User: The target is alpha-ribazole phosphatase from Chitinibacteraceae.

Target sequence: MRIALIRHFPVKDAAGLCYGQLDLPLAHATRVADIQPLRMALPGAVRVYSSPLSRCWQLAQLLDLAAQADDRLQELDFGRWEGRRWDEIGAMALDEWIASGYAATHGGEGLTDLQERVWQWADELAAAGQPEAIAITHAGVIRALWSRTRAWDACLAQPVPYGEIQWLDWPGTGQPGGPTTDYP

Starting nanobody: DVQLVESGGGSVQAGGSLRLSCAASGRTSSILQMAWFRQAPGKEREFVVAILRRSGTPSYADSVKGRFTISVDNAKDTVYLQMNSLKPEDTAVYYCAATFFPSYEAEEFQYWGLGTQVTVSS

A model of the two together, with the target as the first chain:
Amino acid sequence: MRIALIRHFPVKDAAGLCYGQLDLPLAHATRVADIQPLRMALPGAVRVYSSPLSRCWQLAQLLDLAAQADDRLQELDFGRWEGRRWDEIGAMALDEWIASGYAATHGGEGLTDLQERVWQWADELAAAGQPEAIAITHAGVIRALWSRTRAWDACLAQPVPYGEIQWLDWPGTGQPGGPTTDYP
Amino acid sequence: DVQLVESGGGSVQAGGSLRLSCAASGRTSSILQMAWFRQAPGKEREFVVAILRRSGTPSYADSVKGRFTISVDNAKDTVYLQMNSLKPEDTAVYYCAATFFPSYEAEEFQYWGLGTQVTVSS
Repeated sequence: MRIALIRHFPVKDAAGLCYGQLDLPLAHATRVADIQPLRMALPGAVRVYSSPLSRCWQLAQLLDLAAQADDRLQELDFGRWEGRRWDEIGAMALDEWIASGYAATHGGEGLTDLQERVWQWADELAAAGQPEAIAITHAGVIRALWSRTRAWDACLAQPVPYGEIQWLDWPGTGQPGGPTTDYP
Repeated sequence: DVQLVESGGGSVQAGGSLRLSCAASGRTSSILQMAWFRQAPGKEREFVVAILRRSGTPSYADSVKGRFTISVDNAKDTVYLQMNSLKPEDTAVYYCAATFFPSYEAEEFQYWGLGTQVTVSS
């Protein structure tokens, strides 16, 4: 299965804010001209999925896409950190979180929780025989999908620009050991 | 509780080289990623390069790939930006930035230096 992965555009009034699953809208500066290159690059006649969070859902609407919302495409749940500024959360809490391997020290989701729900979503689509999909989602979700086959540090290092298509071949398509895998 | 100090800016002719440094002090153990952004007059601040401190894994903007090289010295909490084959279009104030999670958008960075001027004359 091939997935077109799209990170939402910048959010309104979110500078320095930990927001995760906090429902923030797209910045009011997001215009049709800013999204037009993305609209022209997207494949037609493909099933479209979106995070239900407003910043993703509003982008789907601006692109005139008939998207299906899926809760598994939401960003990492940062628990009690959501709505706080990163500088107010403080370096000690952040050190603990990083040292834990990004566990749910904030009371939300750990990295493995995010990976599990995101991989389940992609595996279900592949098992249903979907040849292609579009997903409007978040940077954490895109990195979680990459991390099926890549080390997490490599996924973290890779840029996920706002509003750009990241193409991914999903390795969970599960080609059973059949004659086609052994022969031309 | 993190301070970033840039150095190494200056003026060079097109085709020249400069080396920028950014020293971090304070509670530096929480910093996952350090980056360079730049801002030309009348332009928005743009991403140039980032590095994950622990692995040394870099990420470059397309406009600087092959010309710029980032490195980290974790013993000194310092990142370096080697800028080669400089063009007049590289003229900007260069800002060091740090964050607790990977990002490439300026509004997602928590700590900023005051910037250092790079001027490339044609």

Expert: Every structure and outcome here is a computed prediction, with no binding measurements behind it.

User: The first step is Y to V at position 104, in the binder's CDR3, where the tyrosine rests against target P159. What happens?

Expert: The mutation is predicted to be harmless but brings no gain, so the working design keeps Y104. Valine also sits against target P159, which suggests that a smaller hydrophobic side chain can serve here.

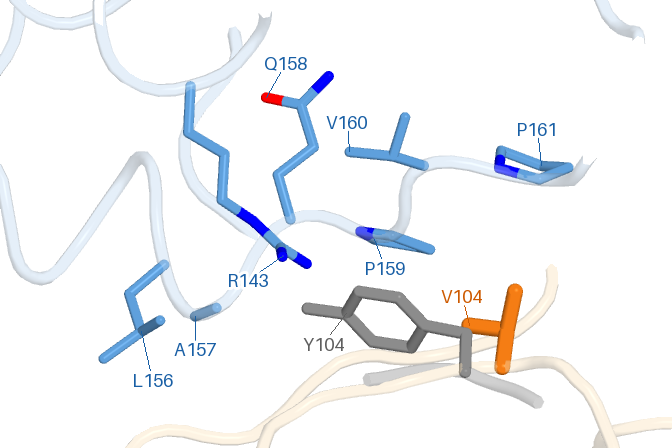
Y to V at position 104, with the old side chain gray, the new one orange and target residues, including P159, blue. Each close-up shows one of several predicted models, with close polar atoms joined by dashes; the discussion ignores those that don't recur across predictions.

User: Binder E107, in CDR3, only grazes target P10, A15, G16 and Y162. What about E to R at position 107?

Expert: It ranks about level with the working design, and E107 stays. The arginine settles against target P10, and binder Y104 picks up target A157. Apparently the sign of this charge matters little.

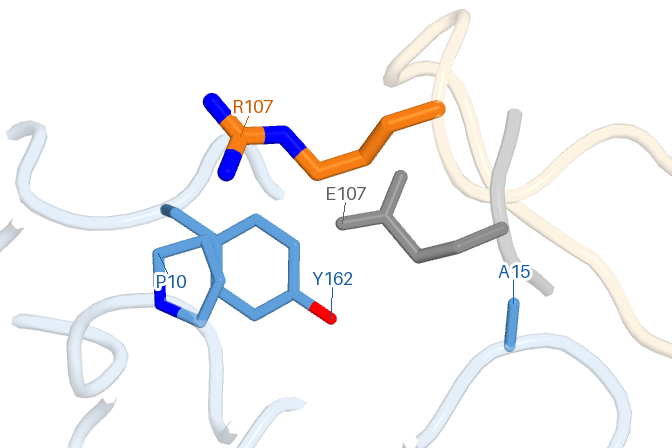
E to R at position 107, with target P10, A15 and Y162.

User: In CDR1, binder R27 brushes target A91. How does R to I at position 27 fare?

Expert: It scores much the same and is not kept. Isoleucine lies against target A91 and M92, but the binder shifts and its S59 loses a hydrogen bond to the backbone of target A157. The gain and loss may cancel.

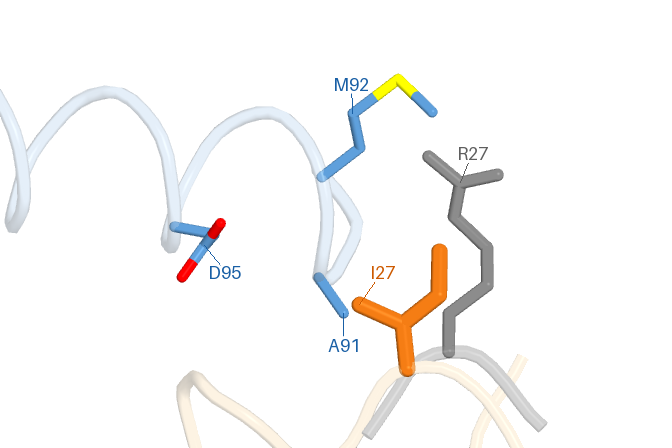
R to I at position 27, with target A91, M92 and D95.

User: Next is Q to M at position 110, in CDR3. The glutamine contacts target W86.

Expert: This ranks far better and becomes the working design. Methionine keeps target W86 and also reaches L94, a hydrophobic pair that probably suits it better than a polar amide. The binder moves as well: its framework residue D1 meets target G90 and A91, hydrogen bonding to the A91 backbone, while binder S30 loses its contact with A91, and binder L52 and S59 lose theirs with target A157. The benefit may owe something to this repositioning.

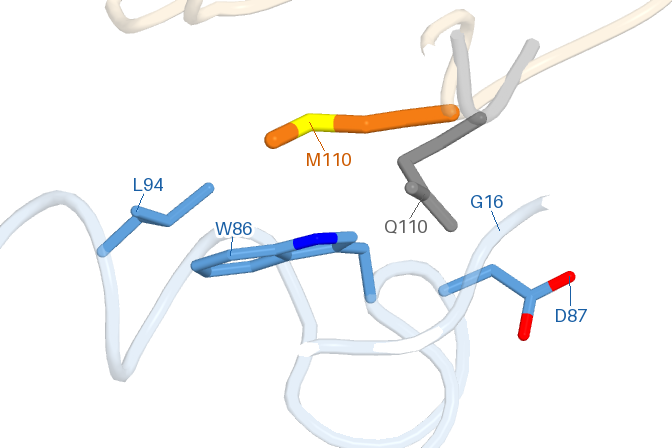
Q to M at position 110, with target W86, D87 and L94.

User: Its CDR3 neighbor Y111 leans on target D87. What does Y to F at position 111 do?

Expert: It is expected to help, and is carried forward with M110. The ring still meets target D87. Binder D1 gains a hydrogen bond to the backbone of target M92 and binder F100 reaches target Y102, though M110 lets go of target L94. The hydroxyl seems unnecessary, and removing it may let the interface settle more comfortably.

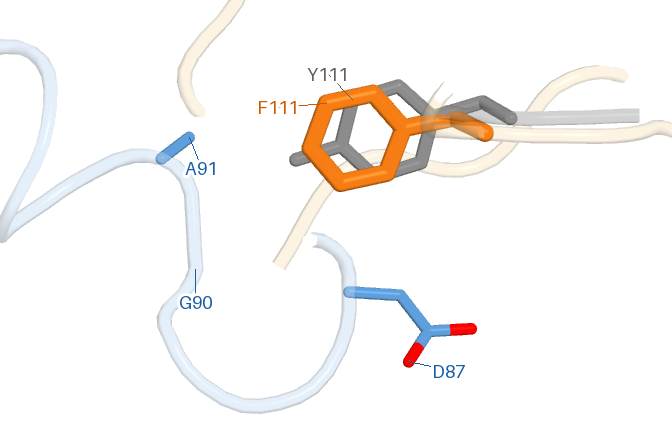
Y to F at position 111, with target D87, G90 and A91.

User: Binder F100, in CDR3, now nestles among target W97, I98, Y102 and L156. What comes of F to W at position 100?

Expert: It scores far below the working design, so F100 stays. Tryptophan touches target W86, L94, W97 and L156 in a shifted pose, which costs the hydrogen bond from binder D1 to target M92 and the contact of binder F101 with target W97. The larger ring probably cannot fit without displacing its neighbors.

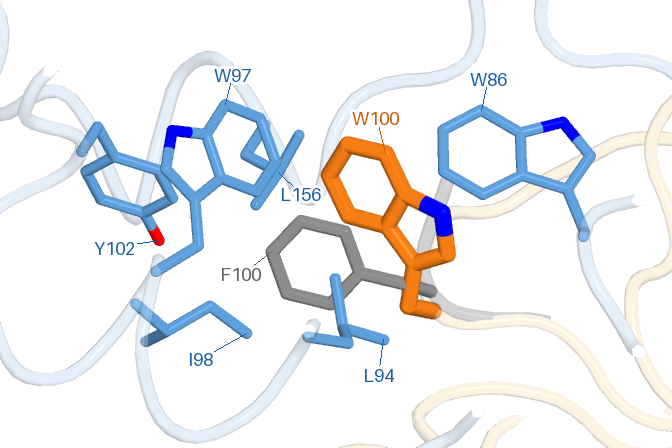
F to W at position 100, with target W86, L94, W97, I98, Y102 and L156.

User: And F to W at position 101? That CDR3 phenylalanine lies against target W86, W97 and L156.

Expert: The mutation is predicted to be very harmful and is dropped. Tryptophan retains target W86 and W97 but not L156, and the binder moves, pulling its D1 off target G90 and A91. This hydrophobic patch, too, seems short of room for extra bulk.

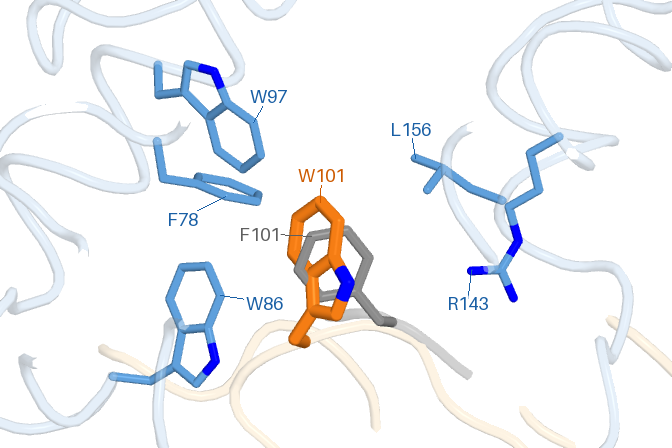
F to W at position 101, with target F78, W86, W97 and L156.

User: Binder P102, also in CDR3, sits on target A157 and P159. How about P to L at position 102?

Expert: It ranks far worse, and the proline is retained. The variant cannot be placed reliably on the target, so there are no new contacts to interpret. Proline restricts the backbone and may hold the loop in the shape this site needs.

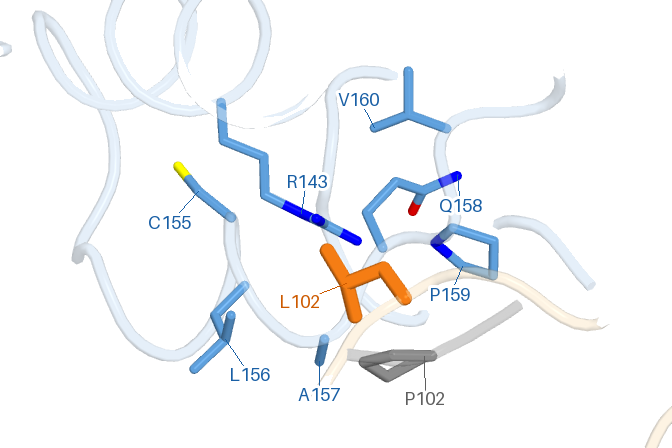
P to L at position 102, with the variant laid onto the earlier design's pose near target R143, A157 and P159.

User: In the same loop, binder E105 touches target Y162. What follows from E to Y at position 105?

Expert: It scores above the working design and joins M110 and F111. The tyrosine contacts target P161 and Y162 and hydrogen bonds to the Y162 backbone. Binder F111 gains target A91, while binder E107 and E108 stop packing against target Y162. An aromatic ring plausibly covers the proline and tyrosine surface better than a carboxylate does.

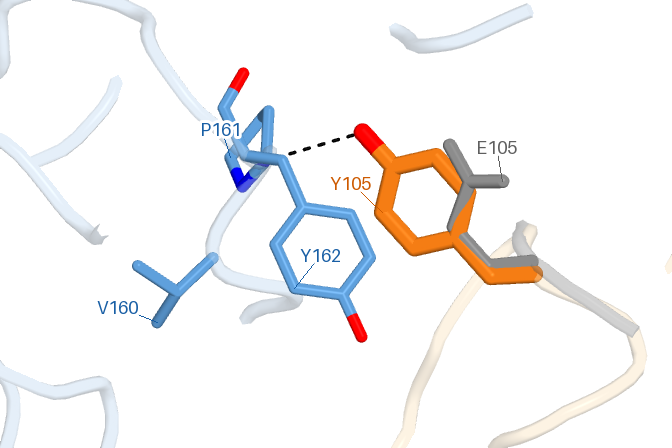
E to Y at position 105, with target V160, P161 and Y162.

User: Binder S103, in CDR3, has only a glancing contact with target P159. What about S to R at position 103?

Expert: This is expected to hurt a great deal, so serine stays. The arginine lands near target R143, and repulsion between the positive charges is a likely cause. Although binder F100 gains target A91, binder S29 and S30 lose hydrogen bonds to target D95, and binder L32 leaves target L156.

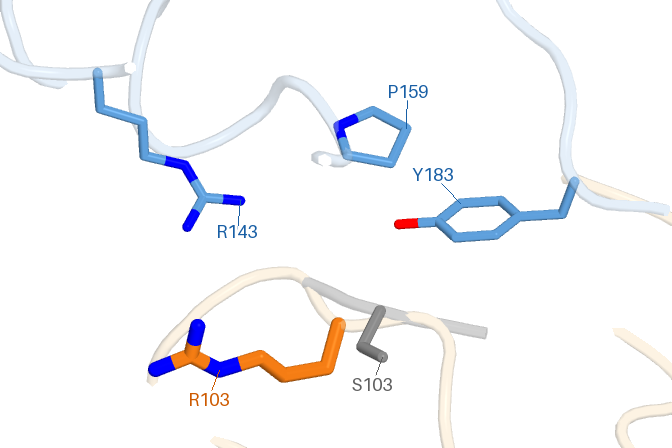
S to R at position 103, with target R143, P159 and Y183.

User: Binder F111 now rests on target D87 and A91. How does F to L at position 111 compare?

Expert: It ranks far worse and is set aside. Leucine finds no stable contact with the target. Since both tyrosine and phenylalanine make contact here, the reach and flat face of a ring seem to matter more than hydrophobicity alone.

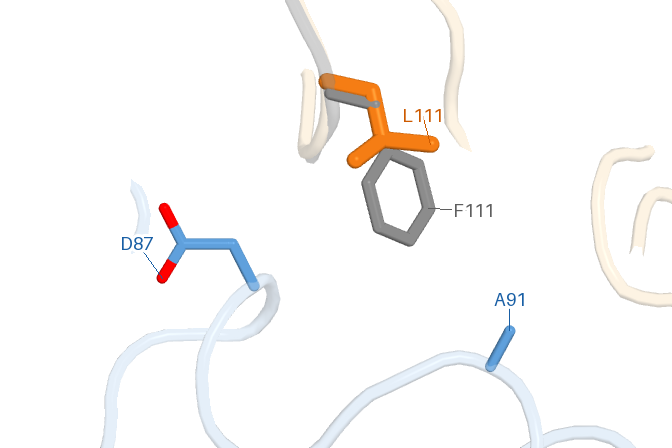
F to L at position 111, with target D87 and A91.

User: Over in CDR1, binder S29 hydrogen bonds to target D95. What is the effect of S to R at position 29?

Expert: It is predicted to be harmless, with no advantage, and S29 remains. Despite its opposite charge, arginine only skims target D95. The serine's hydrogen bond therefore looks dispensable by itself.

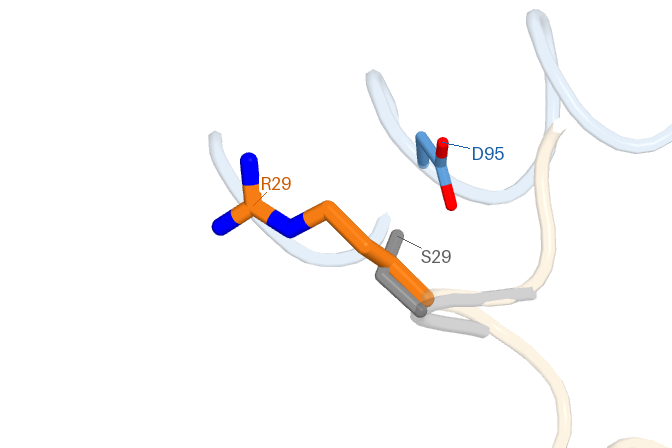
S to R at position 29, with target D95.

User: The next step is F to I at position 111, replacing the ring that meets target D87 and A91.

Expert: This scores far below the working design, which keeps F111. Like leucine, isoleucine makes no lasting contact with the target, strengthening the inference that this position needs an aromatic side chain.

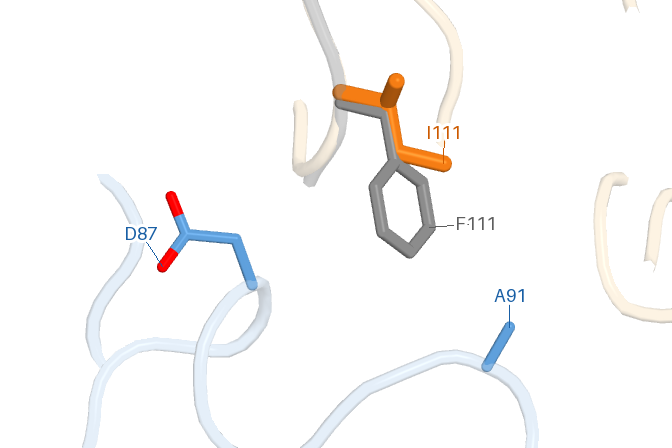
F to I at position 111, with target D87 and A91.

User: Binder Y104 still lies on target P159. What happens with Y to G at position 104?

Expert: It is predicted to be very harmful and is not adopted. Glycine merely brushes target R143, P159 and V160, and the pose changes. Binder F47 meets target P159 and binder L52 meets target D153 and L156, but binder D1, R27 and S29 lose interactions with target A91, M92 and D95, respectively. Given that valine is tolerated in the starting design, the position probably needs some side chain, either for packing or to limit loop flexibility.

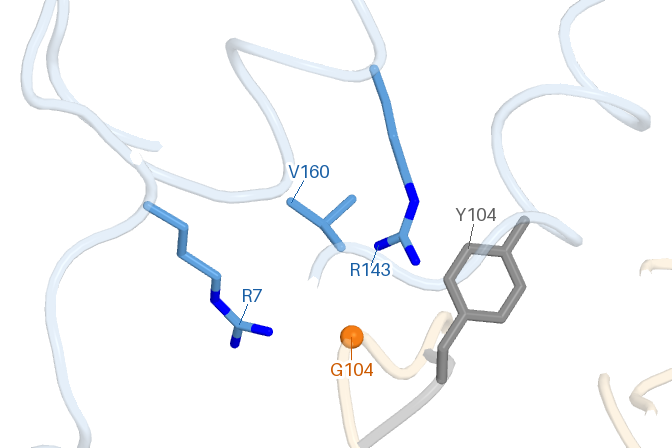
Y to G at position 104, with the old binder laid onto the new pose near target R7, R143 and V160.

User: Binder Y105 covers target P161 and Y162 and bonds to the latter's backbone. What about Y to A at position 105?

Expert: The variant ranks far worse, so Y105 stays. Alanine makes only faint contact with target R7 and P159 through Y162, and the binder adopts a different pose. A methyl group is probably too short to anchor the loop where glutamate and tyrosine both reach the target.

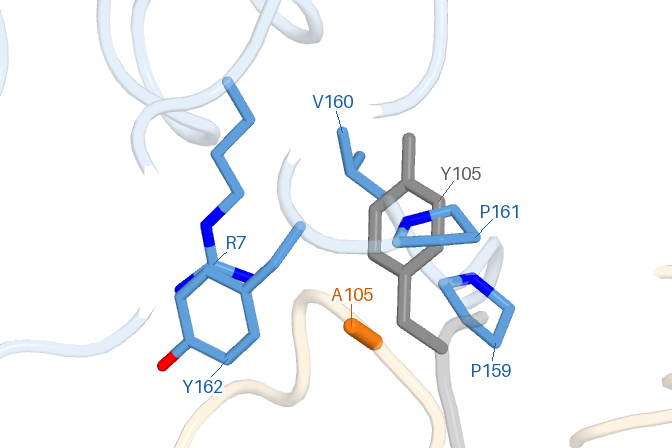
Y to A at position 105, with the old binder laid onto the new pose near target R7, P161 and Y162.

User: Binder E108, in CDR3, forms a salt bridge with target R7. How does E to Q at position 108 fare?

Expert: It is expected to hurt, and the glutamate is kept. Glutamine hydrogen bonds to target R7 and Y162, while the backbone of binder S30 loses its bond to target D95. Neutral hydrogen bonds apparently do not make up for the charge pair.

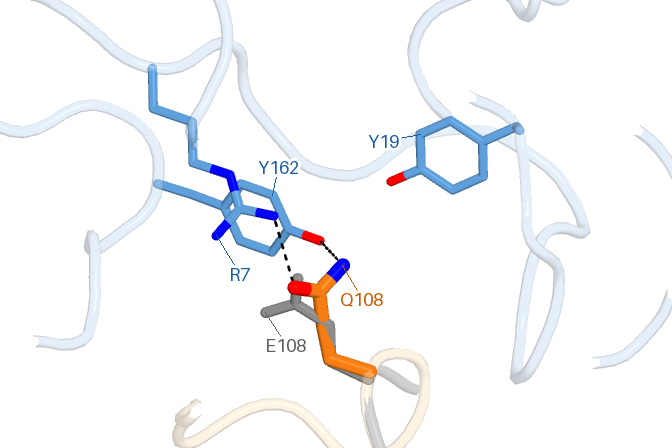
E to Q at position 108, with target R7, Y19 and Y162.

User: Which design comes out best overall?

Expert: The one combining Q to M at position 110, Y to F at position 111 and E to Y at position 105. It ranks far better than the start, and its interface is predicted with confidence.

Final sequence: DVQLVESGGGSVQAGGSLRLSCAASGRTSSILQMAWFRQAPGKEREFVVAILRRSGTPSYADSVKGRFTISVDNAKDTVYLQMNSLKPEDTAVYYCAATFFPSYYAEEFMFWGLGTQVTVSS

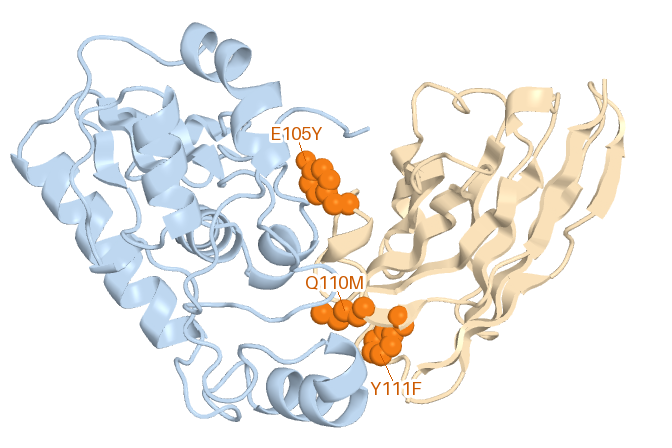
The whole final complex, with the target pale blue, the binder pale orange and the side chains that differ from the start as orange spheres.

User: What does this target want from a binder?

Expert: The predictions favor a largely hydrophobic CDR3 with carefully sized side chains. Binder F100 and F101 fit the target patch around W86, W97 and L156, with methionine at 110 beside target W86. Phenylalanine is preferred at binder position 111, against target D87 and A91, and tyrosine at 105, against target P161 and Y162. The models also favor proline at 102, tyrosine or valine at 104, and a negative charge at 108 facing target R7. CDR1 adds polar contacts to target D95, though the mutations tried at binder positions 27 and 29 make little difference.

The predictions argue against tryptophan at binder positions 100 or 101, leucine at 102, aliphatic replacements at 111, stripping the side chain at 104 or 105, neutralizing 108, and a positive charge at 103 beside target R143.